The target is thiamine biosynthesis protein ThiS from Planctomycetota.

Target sequence: MLEVTINGATHSFADGTTIGQMLETLELPGEGVAVEVNRNIVPRRSHGEALLGDGDEVEIVTFVGGG

Starting minibinder sequence: MKKEKLTLNLFRDKKGNVVMALAVGKSEYVFEFNNPEMEKEVEKEMKELAKLVKNMPADTAEAIIMIAMARYPGVKKGKEKGKGKTIEVEVIEN

Predicted structure:
């Protein structure tokens, strides 16, 4: 199990969780979100392959229609 | 490698709020700023962002601009569309 901080709150995910899977678990859309991990942008094309790491600091921004 | 247009549009809505719209591909994001005196600051940043993201991949450019706008105090999702000062820049289609 990984522990990460998302927008200042602690979350737990299984080892091997991708950014895309994290977004699905949080019920966030695959479009209209911007993700930073440890102050580095993870572009949308990388969400399916980029892995969460234990202790990662994640910032998620969404401004899509319901936003 | 194909290019597409990324558009930043700065205007005032019917209530006088400063609004910046980001359009790229099929996506549109509308940022409403709750301080009417922010127009000059937002215009300056929108010009700098256009220079920064030129010829970047569209998804990277999108994320950079969304994160930059989200850092403004009191910014929220806007609903109105309008015409104002527009900057177009070429980005790389994903």
């Amino acid at each position: 199990m990984l522990e990460v901080t998302i927008n200042g709150a602690t979350h737990s995910f299984a080892d091997g969780t991708t950014i895309g899977q994290m977004l699905e678990t949080l019920e966030l859309p695959g479009e209209g979100v911007a993700v930073e991990v440890n102050r580095n942008i993870v572009p949308r094309r990388s969400h399916g392959e980029a892995l969460l790491g234990d202790g990662d600091e994640v910032e998620i921004v969404t401004f899509v229609g319901g936003g | 490698m194909k290019k597409e247009k990324l558009t930043l549009n700065l205007f005032r809505d019917k209530k006088g709020n400063v609004v910046m719209a980001l359009a790229v591909g099929k996506s549109e994001y509308v940022f409403e700023f709750n301080n009417p005196e922010m127009e000059k600051e937002v215009e300056k940043e929108m010009k700098e962002l256009a220079k920064l993201v030129k010829n970047m991949p569209a998804d990277t450019a999108e994320a950079i601009i969304m994160i930059a706008m989200a850092r403004y105090p009191g910014v929220k999702k806007g609903k109105e569309k309008g015409k104002g000062k527009t900057i177009e820049v070429e980005v790389i289609e994903n």

All structures and effects described here come from computation, and none has been measured in an experiment.

## Mutant 1: Phe31 and Asp59

Two swaps are made in the starting binder: phenylalanine 31 to lysine and aspartate 59 to glutamine. Phe31, on strand 3, rests against target Phe63. Asp59, on helix 2, hydrogen-bonds to the backbone of target Arg44 and Arg45 and forms a salt bridge with Arg45.

The result is a large predicted loss, so the starting design remains the current lead. No reliable bound structure emerges. Either the missing aromatic contact or the missing negative charge could be responsible.

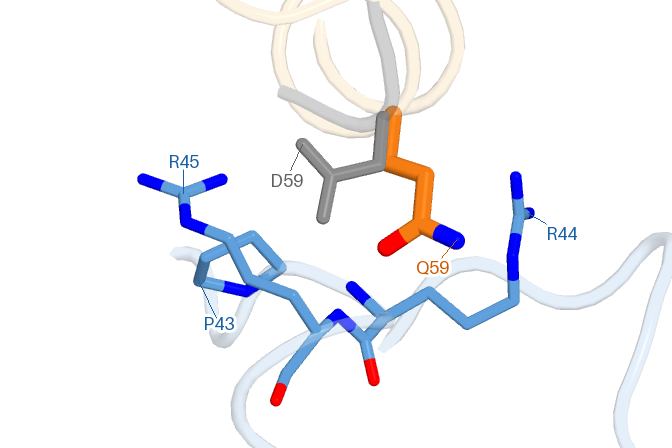
Aspartate 59 to glutamine, overlaid on the earlier pose, with the old side chain gray, the new one orange and target Pro43, Arg44 and Arg45 blue. Throughout, dashed lines are the polar contacts of just the one model drawn; the discussion ignores those that don't recur across predictions.

## Mutant 2: Asp59 and Arg71

This mutant changes aspartate 59 to glycine and arginine 71 to tyrosine. Both original residues form salt bridges from helix 2, Asp59 with target Arg45 and Arg71 with target Glu36.

Binding is predicted to weaken greatly. The binder cannot be placed with confidence, plausibly because two charge pairs are gone. Glycine also tends to destabilize helices.

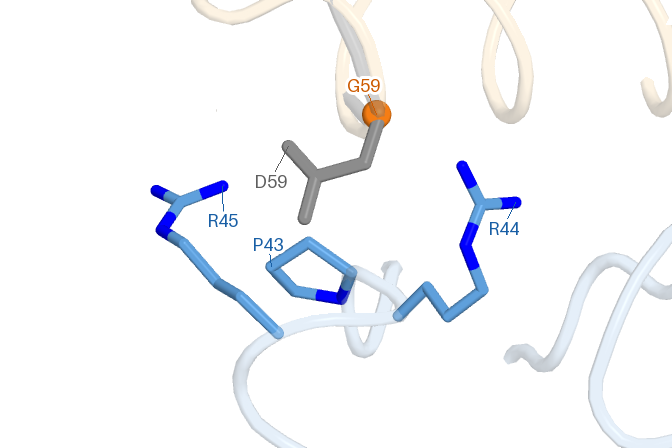
Aspartate 59 to glycine, overlaid on the earlier pose beside target Pro43, Arg44 and Arg45.

## Mutant 3: Asp59 and Lys76

The swaps are aspartate 59 to serine and lysine 76 to histidine. Asp59 engages target Arg44 and Arg45, while Lys76, on strand 4, only grazes target Phe63.

A large predicted loss follows, with no dependable model of the complex. Serine can form hydrogen bonds, but it is short and neutral, so it probably cannot replace the carboxylate. The histidine may also contribute.

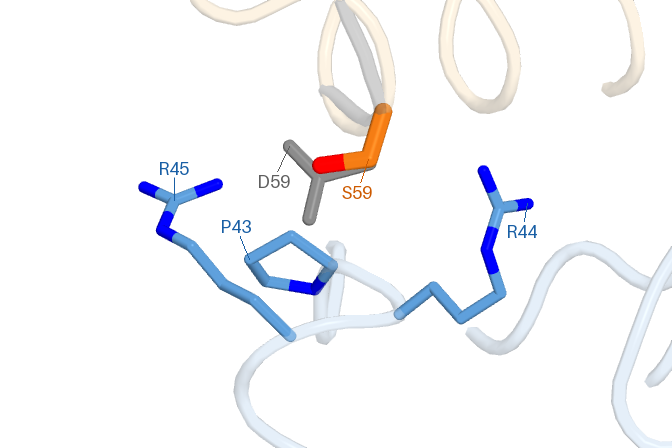
Aspartate 59 to serine, overlaid on the earlier pose beside target Pro43, Arg44 and Arg45.

## Mutant 4: Glu62 and Ile67

Helix 2 receives two swaps, glutamate 62 to arginine and isoleucine 67 to valine. Glu62 forms a salt bridge with target Arg44, and Ile67 lies against target Ala34, Glu36 and Ile41.

The pair is predicted to weaken binding sharply, and the bound arrangement is uncertain. An arginine would probably repel target Arg44, while the smaller valine may leave a gap.

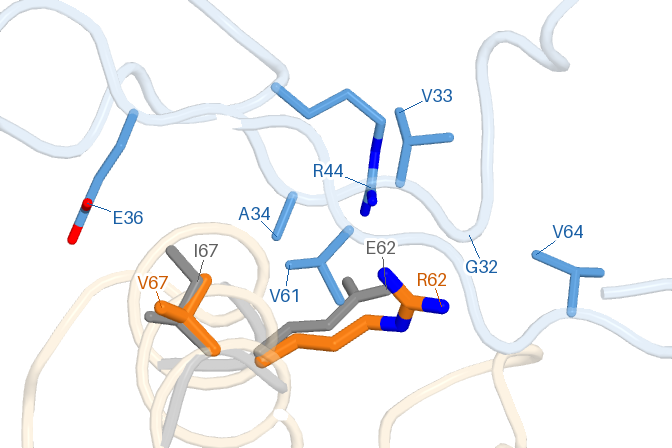
Glutamate 62 to arginine and isoleucine 67 to valine, overlaid on the earlier pose near target Ala34, Glu36, Arg44 and Val61.

## Mutant 5: Ala63 and Lys76

Here alanine 63 to leucine accompanies lysine 76 to histidine. Ala63, on helix 2, lightly contacts target Ala34 and Ile41, and Lys76 brushes target Phe63.

The predicted loss is large, and no trustworthy contacts can be read. Leucine may be too bulky where the helix approaches the target, although its effect cannot be separated from that of the histidine.

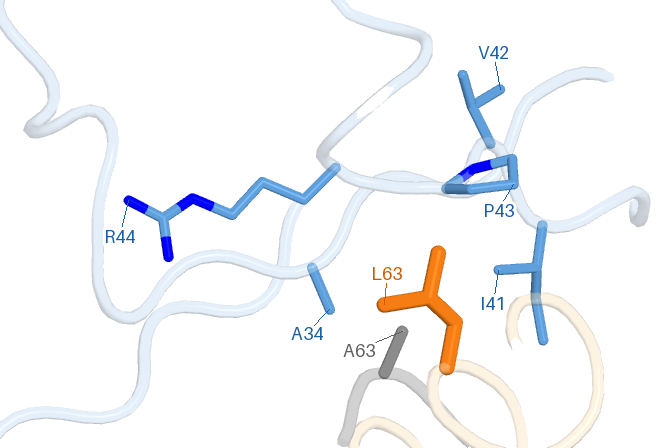
Alanine 63 to leucine, with target Ala34 and Ile41 through Arg44.

## Mutant 6: Pro57 and Lys77

The binder changes are proline 57 to lysine and lysine 77 to glutamine. Pro57 sits in a loop against target Arg45. Lys77, on strand 4, lies along target Phe63, Val64 and Gly65.

These swaps are predicted to strengthen binding, and the mutant becomes the current lead. Lys57 keeps the contact with target Arg45, while Gln77 touches target Phe63 and hydrogen-bonds to its backbone. That bond is a plausible source of the gain, but neither swap is tested alone.

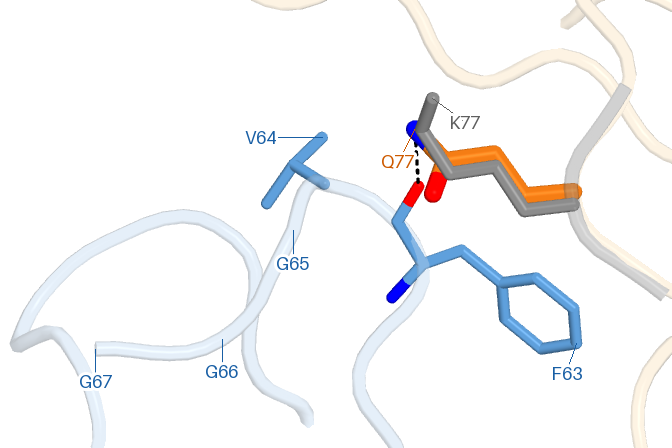
Lysine 77 to glutamine, with target Phe63, Val64 and Gly65 through Gly67.

## Mutant 7: Phe31 and Thr60

This mutant combines phenylalanine 31 to isoleucine with threonine 60 to methionine. Phe31 meets target Phe63, and Thr60, on helix 2, hydrogen-bonds to target Arg45.

The outcome is a predicted loss. Ile31 still reaches target Phe63, which binder Met66 now also touches, and Met60 rests on target Ile41 and Pro43. The added nonpolar contacts apparently fail to make up for the lost hydrogen bond, the lost aromatic ring, or both.

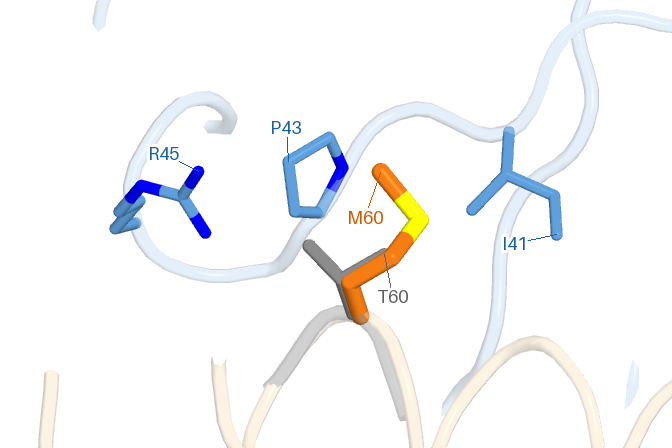
Threonine 60 to methionine, with target Ile41, Pro43 and Arg45.

## Mutant 8: Met66 and Ile67

Two neighbors on helix 2 change, methionine 66 to valine and isoleucine 67 to tyrosine. In the current lead, Met66 covers target Val33, Ala34 and Val61, and Ile67 contacts target Ala34 and Glu36.

Predicted binding falls steeply, leaving no reliable placement. Valine may be too short to reach the target's strands, and tyrosine too large to fit against them.

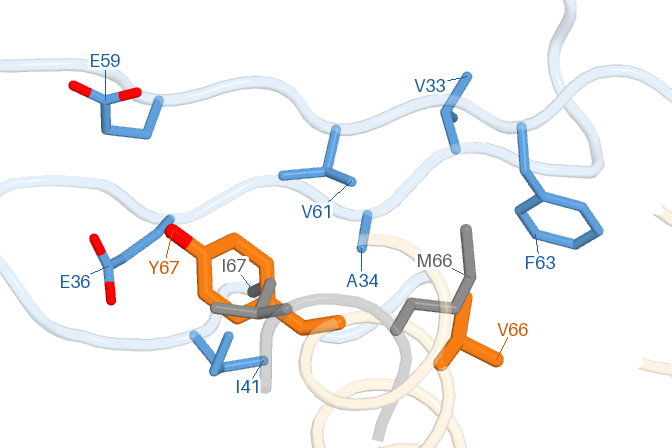
Methionine 66 to valine and isoleucine 67 to tyrosine, near target Val33, Ala34, Glu36, Ile41 and Val61.

## Mutant 9: Asp59

The only swap is aspartate 59 to tryptophan. The aspartate holds the backbone of target Arg44 and Arg45 and pairs with the charge of Arg45.

This alone brings a large predicted loss, and the complex is no longer well defined. A small carboxylate can accept backbone hydrogen bonds and balance an arginine at once, whereas a bulky indole can do neither. Losing those interactions may also explain mutants 1 to 3.

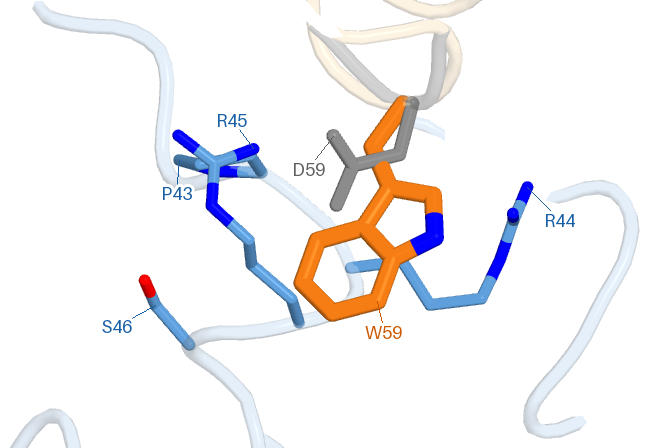
Aspartate 59 to tryptophan, overlaid on the earlier pose beside target Pro43, Arg44, Arg45 and Ser46.

## Mutant 10: Tyr29 and Asp59

Now tyrosine 29 to phenylalanine joins aspartate 59 to tryptophan. Tyr29, on strand 3, leans on target Gly32, and Asp59 engages target Arg44 and Arg45.

Binding is again predicted to weaken greatly, with no credible bound structure. The tryptophan is enough to cause such a loss, so little can be learned about Phe29.

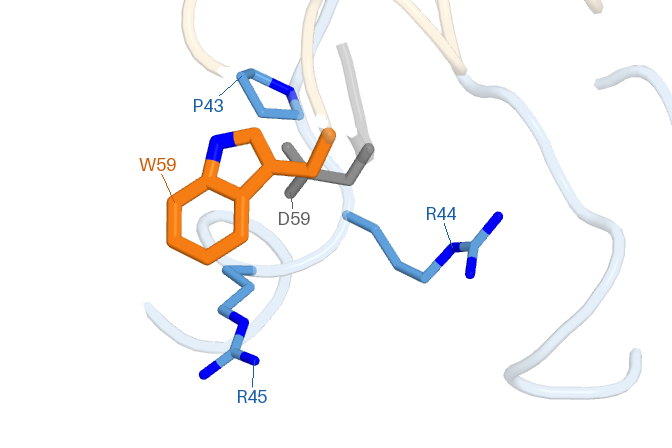
Aspartate 59 to tryptophan, with target Pro43, Arg44 and Arg45.

## Mutant 11: Met66

A single swap, methionine 66 to glutamine, alters the side chain lying over target Val33, Ala34 and Val61.

It gives a large predicted loss, and the binder's position becomes uncertain. Glutamine is close to methionine in length, so polarity is the likely problem: its amide would give up water to sit among nonpolar side chains.

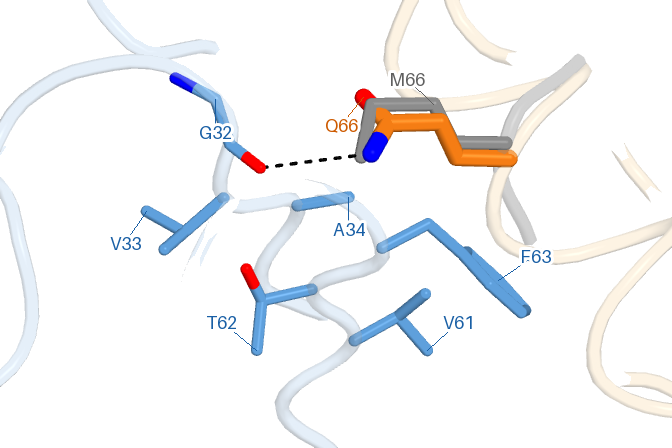
Methionine 66 to glutamine, near target Val33, Ala34, Val61 and Phe63.

## Mutant 12: Ala63 and Ile64

The swaps are alanine 63 to valine and isoleucine 64 to tryptophan. Both original residues touch target Ile41 from helix 2.

A large loss is predicted, without a dependable model to explain it. Both side chains grow, so crowding around target Ile41 is a reasonable inference, consistent with mutant 5.

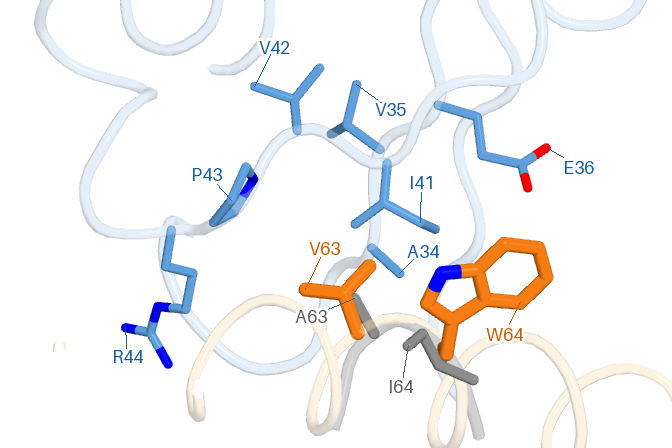
Alanine 63 to valine and isoleucine 64 to tryptophan, near target Ala34, Glu36, Ile41 and Pro43.

## Mutant 13: Glu28 and Lys57

This mutant changes glutamate 28 to serine and lysine 57 to arginine. Glu28, on strand 3, has no lasting contact with the target, and Lys57 lies against target Arg45.

Predicted binding is essentially unchanged, and the current lead stays. Ser28 grazes target Val64. Arg57 keeps the contact with target Arg45 despite their like charges, perhaps because one long, positive side chain serves much like another here.

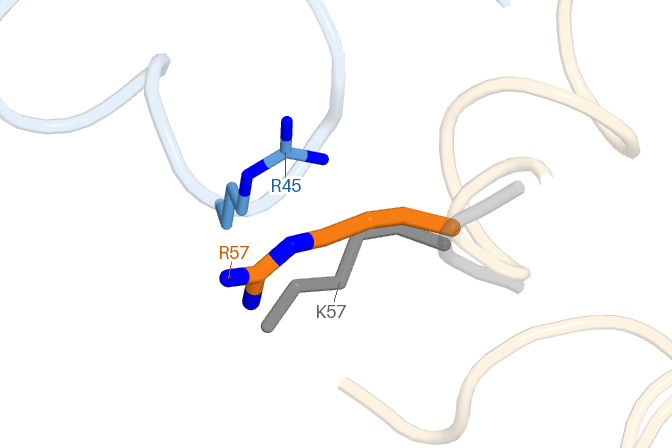
Lysine 57 to arginine, with target Arg45.

## Mutant 14: Glu45

On the binder's helix 1, the swap is glutamate 45 to lysine. The glutamate makes no consistent contact with the target.

The result is a predicted gain, and this mutant becomes the current lead. Lys45 makes no consistent contact either, although binder Gln77 acquires a hydrogen bond to the backbone of target Val64. The effect seems indirect, and the contacts do not show how it arises.

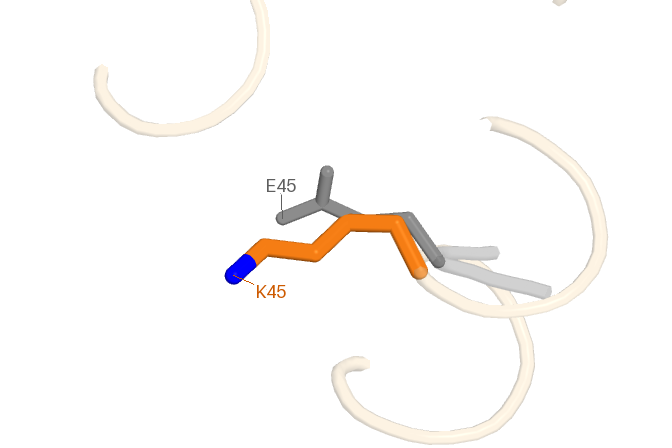
Glutamate 45 to lysine, with no target residue near enough to draw.

## Mutant 15: Tyr29 and Ile67

Here tyrosine 29 to glutamate is paired with isoleucine 67 to methionine. In the current lead, Tyr29 contacts target Gly32 and Phe63, and Ile67 contacts target Ala34, Glu36, Ile41 and Val61.

The combination is predicted to weaken binding. Glu29 only skims the tyrosine's partners, Met67 trades target Ile41 for Val35, and binder Gln77 loses its bond to target Val64. Reduced aromatic packing is a likely cause, though the methionine may share the blame.

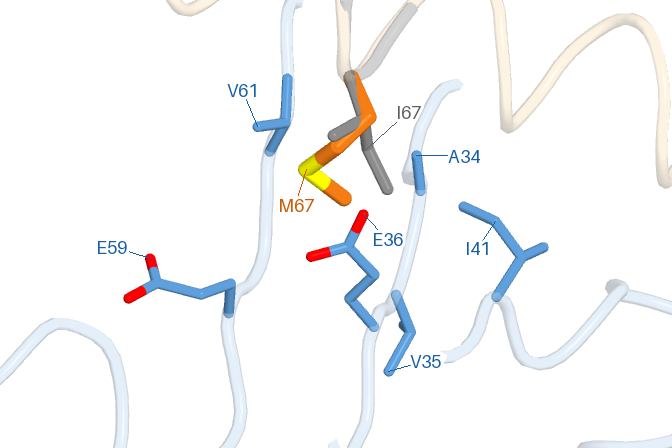
Isoleucine 67 to methionine, near target Ala34, Val35, Glu36, Ile41 and Val61.

## Mutant 16: Glu28 and Glu62

The binder changes are glutamate 28 to threonine and glutamate 62 to glutamine. Glu28 now brushes target Gly65, and Glu62 pairs with target Arg44.

A predicted loss results. Thr28 lightly touches target Gly65 and Gly66, while Gln62 holds no stable contact. The missing salt bridge is the likelier cause, which would fit the larger loss in mutant 4, where this charge is reversed.

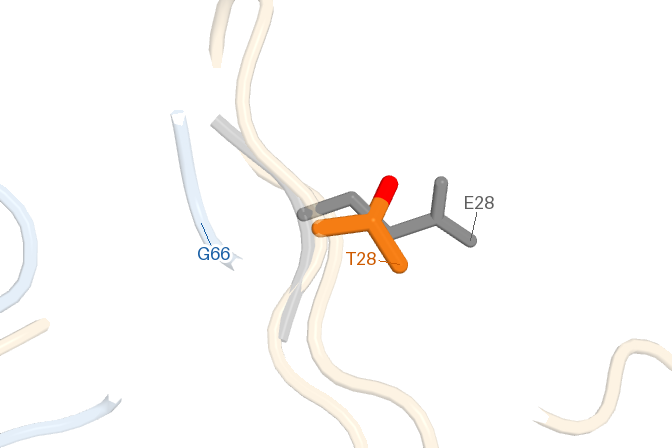
Glutamate 28 to threonine, with target Gly66.

## Mutant 17: Ile64 and Val75

This mutant carries isoleucine 64 to leucine and valine 75 to serine. Ile64 rests against target Ile41, whereas Val75, on strand 4, has no regular partner on the target.

Binding is predicted to strengthen, making this the current lead. Leu64 still meets target Ile41, and Ser75 remains out of contact. Binder Thr60 now reaches target Ile41, binder Ala63 settles against target Ala34, and the charge of binder Lys57 comes near that of target Arg45. Leucine may let helix 2 seat more snugly, but the two swaps cannot be separated.

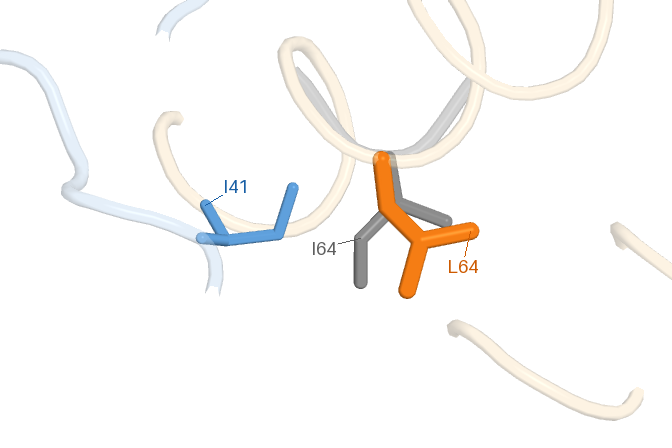
Isoleucine 64 to leucine, with target Ile41.

## What the predictions favor

Mutant 17 is the best design overall, with a large predicted gain over the start. It carries glutamate 45 to lysine, proline 57 to lysine, isoleucine 64 to leucine, valine 75 to serine and lysine 77 to glutamine, and its complex is modelled with confidence.

Final sequence: MKKEKLTLNLFRDKKGNVVMALAVGKSEYVFEFNNPEMEKEVEKKMKELAKLVKNMKADTAEALIMIAMARYPGSKQGKEKGKGKTIEVEVIEN

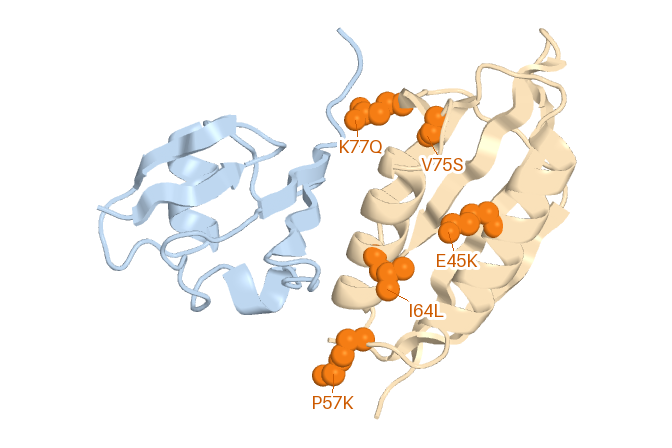
The final complex, with the target pale blue, the binder pale orange and side chains that differ from the start as orange spheres.

The predictions favor a binder whose helix 2 has a nonpolar middle flanked by charges that complement the target. At one end, Asp59 and Glu62 pair with target Arg45 and Arg44 respectively, and Thr60 adds a hydrogen bond. At the other, Arg71 bridges to target Glu36 and Glu59. Between them, a small Ala63 and the nonpolar Leu64, Met66, Ile67 and Ala70 cover the surface around target Val33, Ala34, Ile41 and Val61.

Beside the helix, the favored design sets aromatic Tyr29 and Phe31 against target Phe63, while the amide of Gln77 bonds to nearby target backbone, at Thr62 in the final model.

The clearest things to avoid, each shown by a single swap, are losing the aspartate at binder position 59 and placing a polar side chain at 66. Paired swaps suggest, less firmly, that the predictions also disfavor removing the negative charge at 62, enlarging 63, placing bulky rings at 64 or 67, and giving up the rings at 29 and 31.